The binder covers a mixed surface on a diphthamide synthase domain-containing protein from Bacteroidota. Strands and loops form part of the site, and helices on either side contribute aromatic, aliphatic and charged side chains. The binder is a 73-residue minibinder with three helices.

Target sequence: MRKHKTYFNWSSGKDSALALYHLLKDEHFSVDELITTVNSHYNRVSMHGLRKELLLAQTNAIDIPVSLIELPEMPSMEVYEQKMNETVSRLKNDGFTHSAFGDIFLEDLRDYRDKQLAEVNVTSVYPLWKRNTKELLNEFLDLGFKP

Starting binder: GSSVFSDEEMERLVRIALRELKRTGEIPPDEEPTPRTALRYLREMYRHYQEEGDVSKPDFYFKLAEFLRRKLQ

Predicted structure:
Amino acid sequence: MRKHKTYFNWSSGKDSALALYHLLKDEHFSVDELITTVNSHYNRVSMHGLRKELLLAQTNAIDIPVSLIELPEMPSMEVYEQKMNETVSRLKNDGFTHSAFGDIFLEDLRDYRDKQLAEVNVTSVYPLWKRNTKELLNEFLDLGFKP
Amino acid sequence: GSSVFSDEEMERLVRIALRELKRTGEIPPDEEPTPRTALRYLREMYRHYQEEGDVSKPDFYFKLAEFLRRKLQ
């Protein structure tokens, strides 16, 4: 059975680490790439923090490539859209069909994102959706992640 | 590019985002943001999440901020 080729959209905080952990254990998905945004001015500082959180999430999964979306601090809409479209087009050309998120976010924001991805035939995945927040925090601590 | 959402839907999303920012303490609960201060708050959230390497939240806040900016012109 072919696994869903999935890229993971990094988000700050506990949710990304937990979502990635669960996704890596799910036999239906192959998490082949992580993407993150970086401010070109603070690139080095952002990568240090990201590397630390990835190390915590990757205790059971080694060497997932990380790709950077480099953006100016306040880009024009044209620059922003160009950068995002280039990234998604490259991912689709690489065979990715699924885009995973760690967010347990507002329903309306999820709908917004799902509709945008559906226009380019990419399926969104939310490993932590409908999970209890207290349960997730306890699991996070039980797995040895630090707040 | 073409928008998936109408102006009315974008206005609703701005209101939802501002309500969430009040709930989390990013906006004082007693404040009634003007369109210009709302634009500032949304841009601050964009920068905050971008600096943390987040992918999805900056996209949302950036596009809501650009929607407000166009209406203020």

Nothing here has been tested at the bench: the structures and all changes in binding are computed. Each candidate is built on the best design so far, the incumbent, and compared with it.

The first candidate is Gly1His/Tyr49Glu/Glu51His/Pro58Asp. The binder's Gly1, Glu51 and Pro58 only graze the target's Glu81, Ser46 and Tyr80, respectively, and Tyr49 has no lasting contact. Once these swaps are in the sequence, predicted affinity is far lower. No reliable complex emerges, and the sparse original contacts don't explain why.

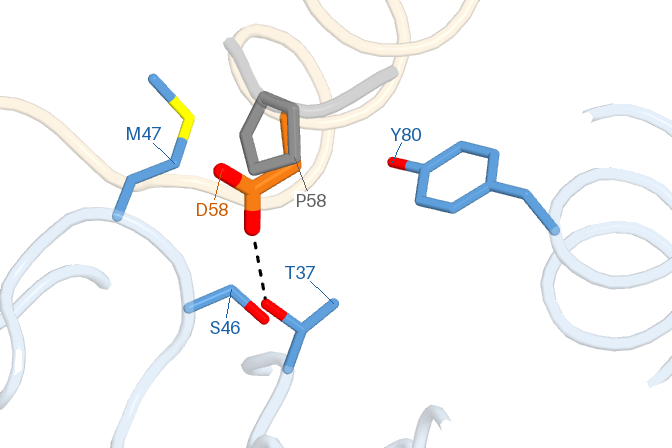
Pro58Asp near the target's Thr37, Ser46, Met47 and Tyr80, with the old side chain gray, the new one orange and target residues blue. Here and below, any dashes link polar atoms that lie close in one sampled model; a bond that most other predictions lack is treated as absent in the text.

Next comes Glu52Lys/Gly53Arg/Lys57Ile/Phe60Leu. Glu52 brushes the target's Trp10 and Ser12, Gly53 hydrogen-bonds through its backbone to Thr36 and Thr37, Lys57 forms a salt bridge with Asp103 beside Phe105, and Phe60 rests on Leu109 and Tyr112. Given these swaps, the binder is predicted to bind much worse. Its placement becomes uncertain, perhaps because several interactions are disturbed together.

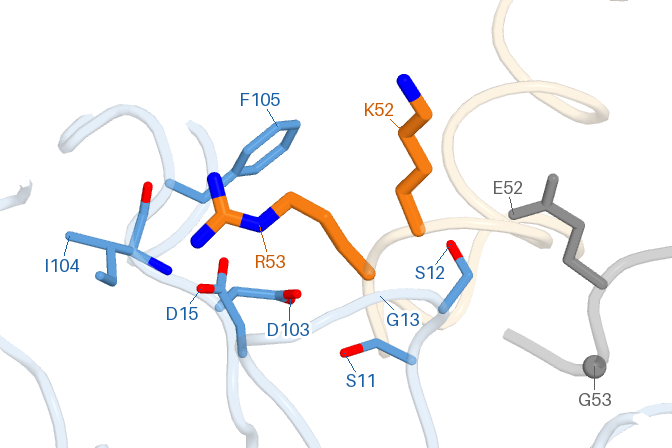
Gly53Arg and Glu52Lys, laid onto the earlier pose, near the target's Ser11, Ser12 and Asp103.

Arg12Val/Glu20Leu/Glu52Asp/Phe60Tyr revisits two of those positions. It also replaces Arg12, salt-bridged to the target's Asp108, and Glu20, which lies against Leu106. The variant's modelled binding falls far short of the incumbent's. With no dependable pose, no single swap can be blamed.

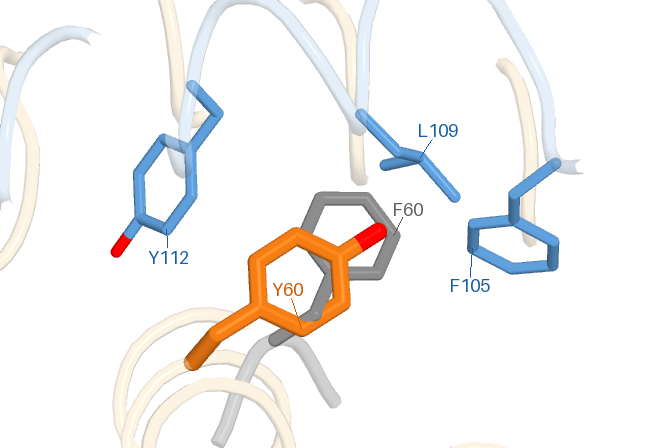
Phe60Tyr, laid onto the earlier pose, with the target's Phe105, Leu109 and Tyr112.

Pro58Phe changes only the third-helix proline that skims the target's Tyr80. When it is introduced, the predicted complex is tighter, and this candidate becomes the incumbent. The new ring nestles against the target's Leu71, Pro75 and Tyr80, probably filling hydrophobic space that proline left open. Nearby contacts shift too, and the binder's Glu52 gains a backbone hydrogen bond with the target's Ser12.

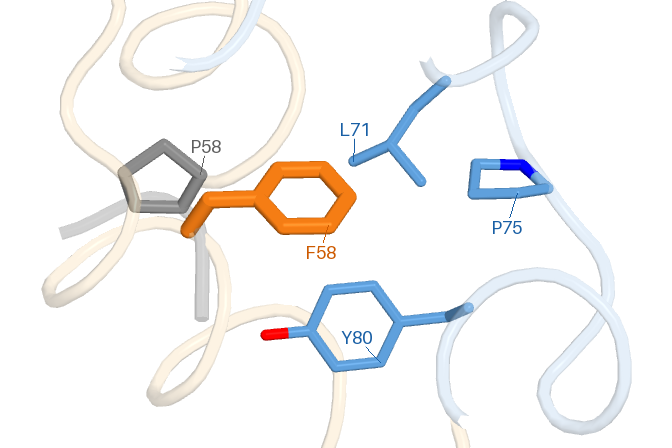
Pro58Phe among the target's Leu71, Pro75 and Tyr80.

Glu52Arg/Asp54Glu alters that glutamate and Asp54, which sits against the target's Ser11. With both in place, computed affinity is lower. Glu54 still meets Ser11, but Arg52 only grazes the target's loop, and the binder's Val55 loses the target's Met84. The missing backbone bond to Ser12 may contribute.

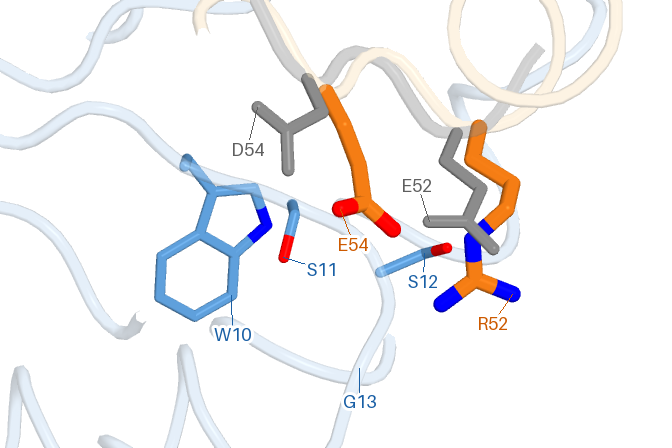
Asp54Glu and Glu52Arg beside the target's Trp10, Ser11, Ser12 and Gly13.

In Phe5Lys/Lys57Val, the outgoing phenylalanine leans on the target's Tyr112 and Lys115, and the outgoing lysine on Asp103 and Leu109. This binder is expected to bind worse. Lys5 finds no stable partner, neighboring Val4 leaves the target's Lys115 and Glu119, and Val57 cannot form the salt bridge. A loosened N-terminal loop is one plausible cause.

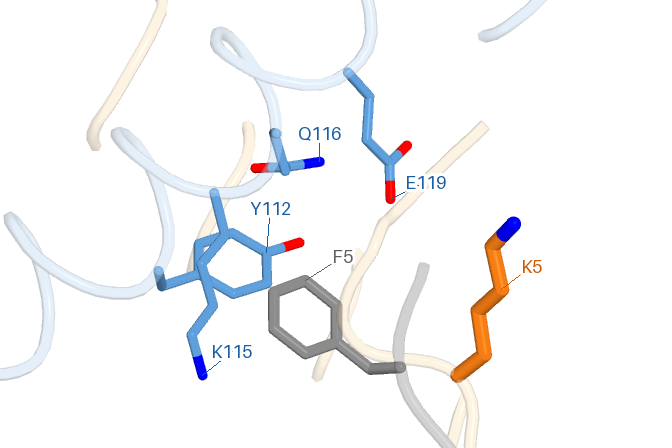
Phe5Lys near the target's Tyr112, Lys115, Gln116 and Glu119.

Val4Ile/Val55Ile enlarges two valines. Val4 touches the target's Lys115 and Glu119, while Val55 sits among Thr36, Thr37, Ile69 and Met84. The variant outperforms the incumbent in predicted binding and replaces it. Ile4 adds the target's Gln116, and Ile55 trades Thr36 for Ile35. The extra carbon may improve the fit at either site.

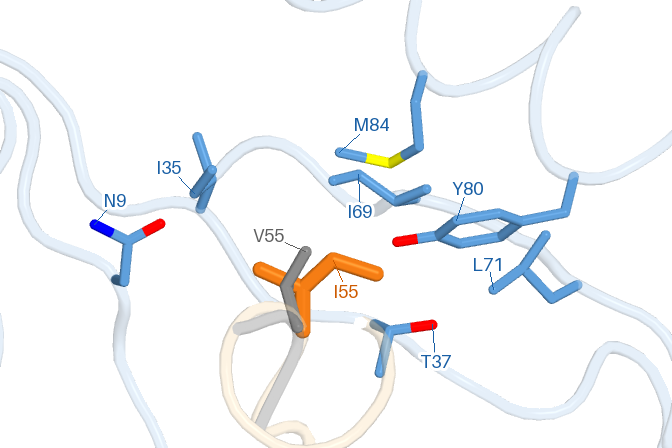
Val55Ile among the target's Ile35, Thr37, Ile69 and Met84.

Ile55Val/Lys57Arg/Phe58Ala/Phe60Tyr changes a run of third-helix contacts: Ile55 at the target's strands and Met84, Lys57 at Asp103, Phe58 at Leu71, Pro75 and Tyr80, and Phe60 at Leu109 and Tyr112. The modelled complex is much weaker. Arg57 and Tyr60 keep their predecessors' partners, but Val55 loses Met84 and Ala58 scarcely reaches Tyr80. Lost hydrophobic bulk is the likeliest explanation.

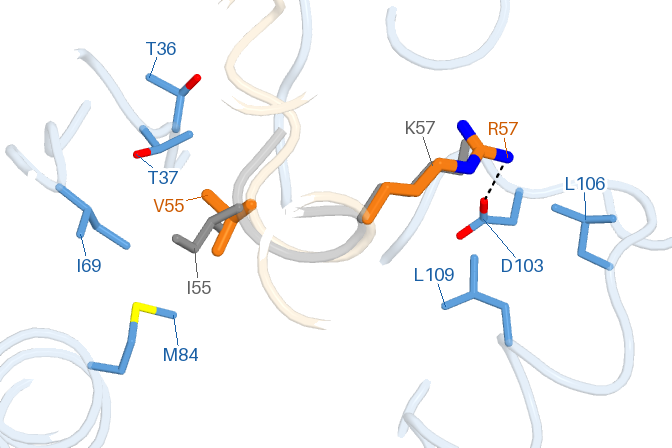
Ile55Val and Lys57Arg with the target's Thr37, Ile69, Met84, Asp103 and Leu109.

Ile16Ala/Lys57Leu trims an isoleucine lying against the target's Asp108 and replaces the lysine paired with Asp103. Once both are in, predicted affinity drops sharply. The binder has no trustworthy placement, so the cause stays unclear.

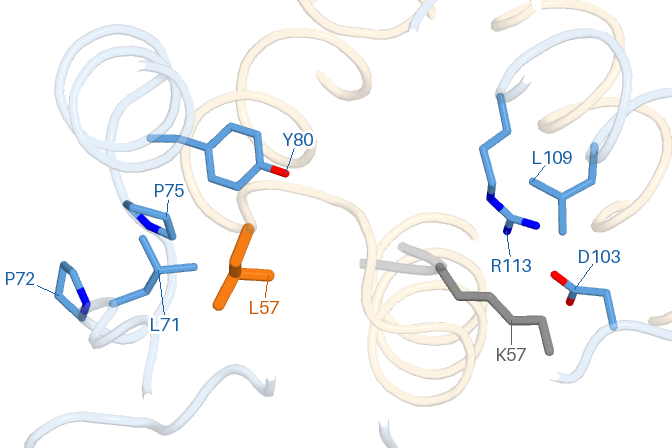
Lys57Leu, laid onto the earlier pose, near the target's Asp103, Leu109 and Arg113.

Arg12Tyr replaces the first helix's salt-bridge partner for the target's Asp108. With it, the binder is expected to bind about as before, and the incumbent stays. Tyrosine lies against Asp108 and hydrogen-bonds to it, apparently compensating for the lost charge pair.

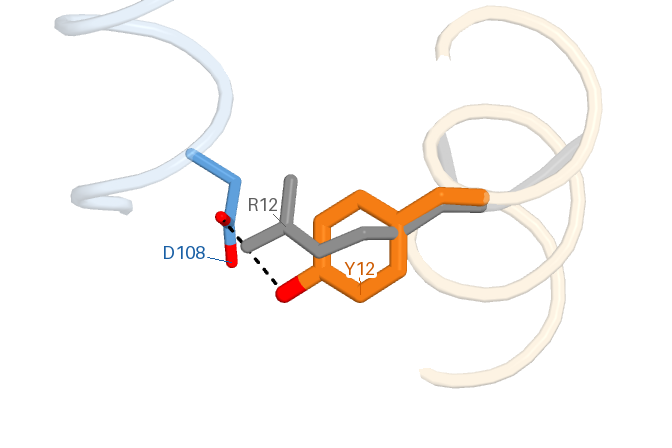
Arg12Tyr beside the target's Asp108.

Gln50Asn/Phe58Trp shortens a glutamine that hydrogen-bonds to the backbone of the target's Leu71 and Pro72, and enlarges the ring beside Leu71, Pro75 and Tyr80. Its computed binding trails the incumbent's badly. No convincing pose is found. Asparagine may be too short, tryptophan too large, or both.

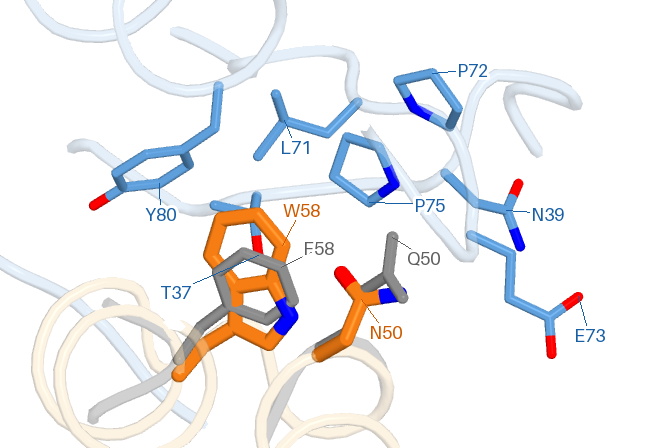
Phe58Trp and Gln50Asn near the target's Leu71, Pro72, Pro75 and Tyr80.

Phe60His/Phe62Leu exchanges two rings, the first resting on the target's Leu109 and Tyr112, the second on Pro75, Met77 and Tyr80. When they are swapped, the predicted complex is weaker. His60 hydrogen-bonds to Arg113 but leaves Tyr112, and Leu62 no longer reaches Pro75. Some polar contacts elsewhere also disappear. The new bond seemingly cannot offset these losses.

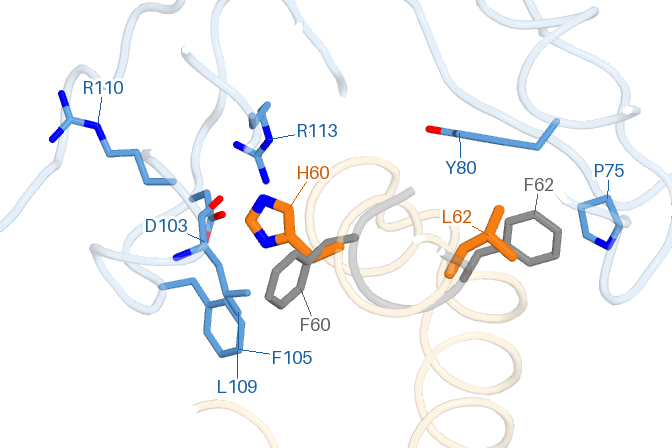
Phe62Leu and Phe60His with the target's Pro75, Tyr80, Leu109 and Arg113.

Ile16Ala/Glu52Gln/Ser56Gly/Lys57Leu combines the earlier swaps facing the target's Asp108 and Asp103 with two more. Glu52 bonds to the backbone of the target's Ser12, and Ser56 touches Phe101 and hydrogen-bonds to Arg113. With all four in the sequence, predicted affinity is higher, making this the incumbent. Ala16 still meets Asp108, Gln52 keeps the backbone bond, Gly56 hydrogen-bonds to Arg113 through its own backbone, and Leu57 makes only glancing contact.

Since Ile16Ala/Lys57Leu alone fared so poorly, the reversal comes from adding Glu52Gln, Ser56Gly or both. The contacts don't explain it, though removing a negative charge might balance the loss of lysine's positive one.

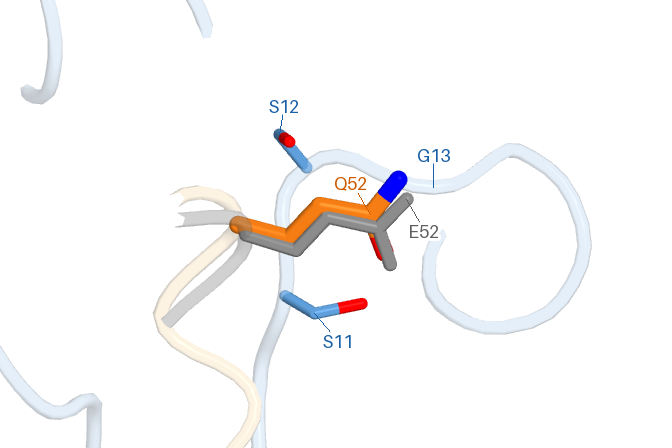
Glu52Gln beside the target's Ser11, Ser12 and Gly13.

Lys63Phe replaces a lysine that now lies along the target's Met77 and Tyr80. Given this swap, the binder is predicted to bind worse. Phenylalanine touches the same residues, so the contacts offer no reason. A flexible, charged side chain may simply suit this spot better.

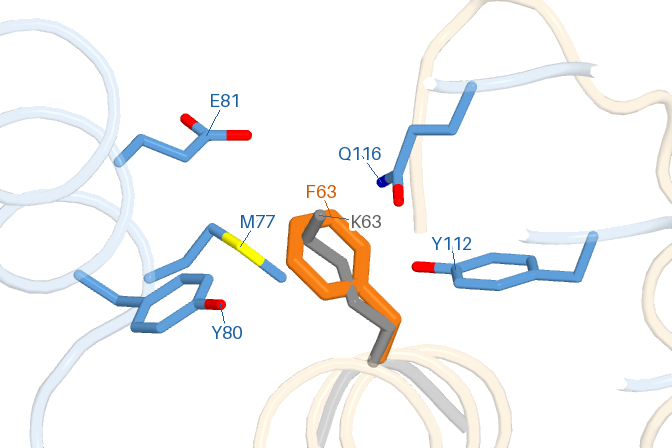
Lys63Phe near the target's Met77, Tyr80 and Glu81.

Gln50Trp/Phe60Ile replaces the glutamine bonded to the target's Leu71 and Pro72 backbone and the ring on Leu109 and Tyr112. The variant greatly underperforms the incumbent in predicted binding. Trp50 spreads along the target from Leu71 to Pro75 and hydrogen-bonds to Glu73, but the original bonds are gone. Ile60 trades Tyr112 for Phe105, and the binder's Ile4 and Glu9 lose polar links to the target's Lys115. Broader contact appears not to replace these specific interactions.

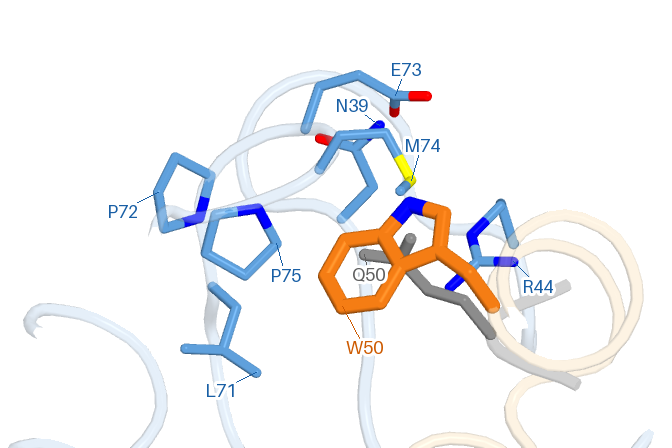
Gln50Trp along the target's Leu71, Pro72, Glu73, Met74 and Pro75.

Gly56Gln/Asp59Phe changes the glycine bonded to the target's Arg113 and an aspartate that hydrogen-bonds to Tyr80 and Tyr112. With them introduced, the computed complex is far weaker and has no well-defined arrangement. Phenylalanine cannot replace aspartate's bonds, and glutamine may crowd its surroundings.

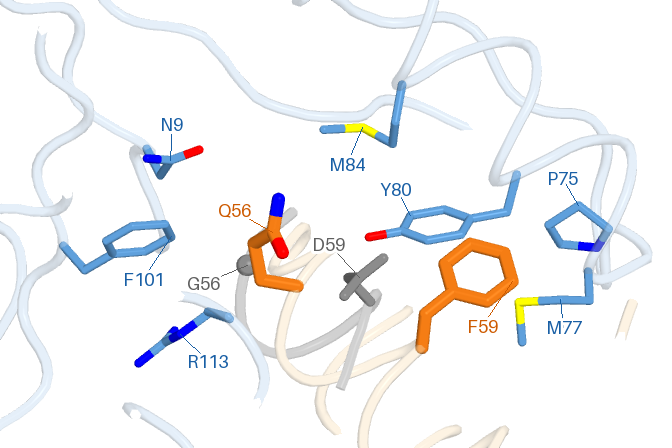
Asp59Phe and Gly56Gln near the target's Tyr80, Phe101 and Arg113.

Asp59Ile changes that aspartate between the target's tyrosines on its own. Once it is in, predicted affinity is far lower, and the pose is again unreliable. Both hydrophobic replacements point the same way: the tyrosine hydroxyls probably need a hydrogen-bond acceptor here.

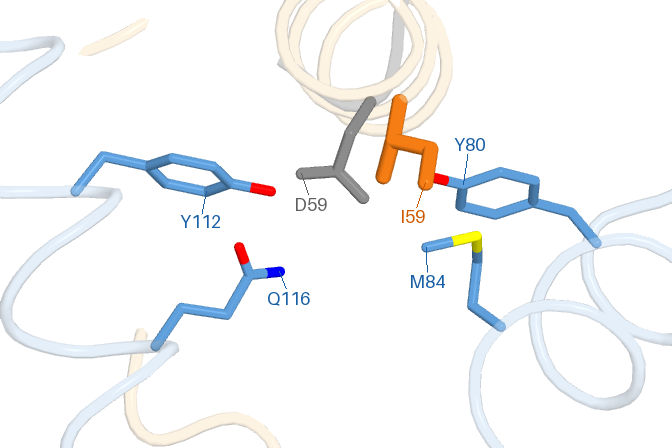
Asp59Ile, laid onto the earlier pose, with the target's Tyr80, Met84, Tyr112 and Gln116.

Gly53Leu adds a side chain to the binder's loop where its backbone bonds to the target's Thr36 and Thr37. This binder is expected to bind much worse, and cannot be placed with confidence. As with the earlier arginine, a side chain may block the close approach or disfavor a turn that glycine makes easily.

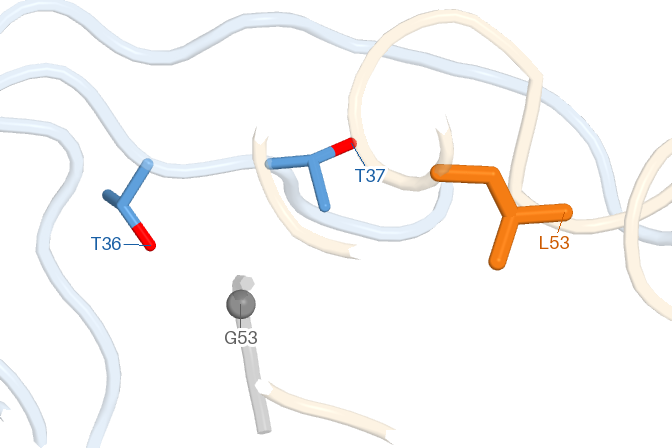
Gly53Leu, laid onto the earlier pose, beside the target's Thr36 and Thr37.

Arg47Ile replaces an arginine that by now just brushes the target's Met74. The variant's predicted binding roughly parallels that of the incumbent, which stays. Isoleucine settles against Met74, but the contact seems to add little.

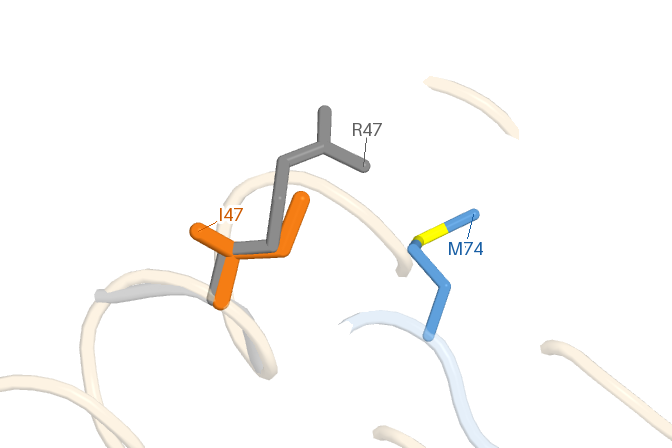
Arg47Ile beside the target's Met74.

The best design overall therefore carries Val4Ile/Ile16Ala/Glu52Gln/Val55Ile/Ser56Gly/Lys57Leu/Pro58Phe. It is predicted to bind far better than the starting binder, with a confidently modelled interface.

Final binder: GSSIFSDEEMERLVRAALRELKRTGEIPPDEEPTPRTALRYLREMYRHYQEQGDIGLFDFYFKLAEFLRRKLQ

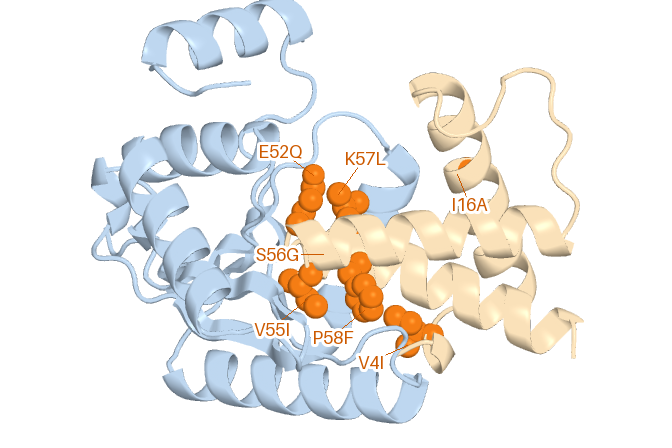
The whole final complex, with the target pale blue, the binder pale orange and side chains that differ from the start as orange spheres.

For this target, the predictions favor an interface centered on the binder's third helix and the loop before it, with hydrophobic side chains of well-matched size. The clearest case is Phe58 against the target's Leu71, Pro75 and Tyr80. Support from combined swaps favors Ile55 near the target's Ile35, Ile69 and Met84, Phe60 on Leu109 and Tyr112, and Phe62 on Pro75, Met77 and Tyr80. The binder's Ile4 and Phe5 extend the contact around the target's Lys115.

The predictions also favor precise polar contacts: the binder's Gly53 against the target's Thr36 and Thr37, Asp59 between Tyr80 and Tyr112, and, less certainly, Gln50 at the backbone of Leu71 and Pro72. Binder positions 12 and 47 each tolerate the substitution tried alone, while Ala16 and Leu57 are favored only in company with Gln52 and Gly56. What the modelling argues against is bulk at binder position 53, a hydrophobic residue at 59, phenylalanine in place of Lys63, and changes that give up the aromatic contacts of the third helix.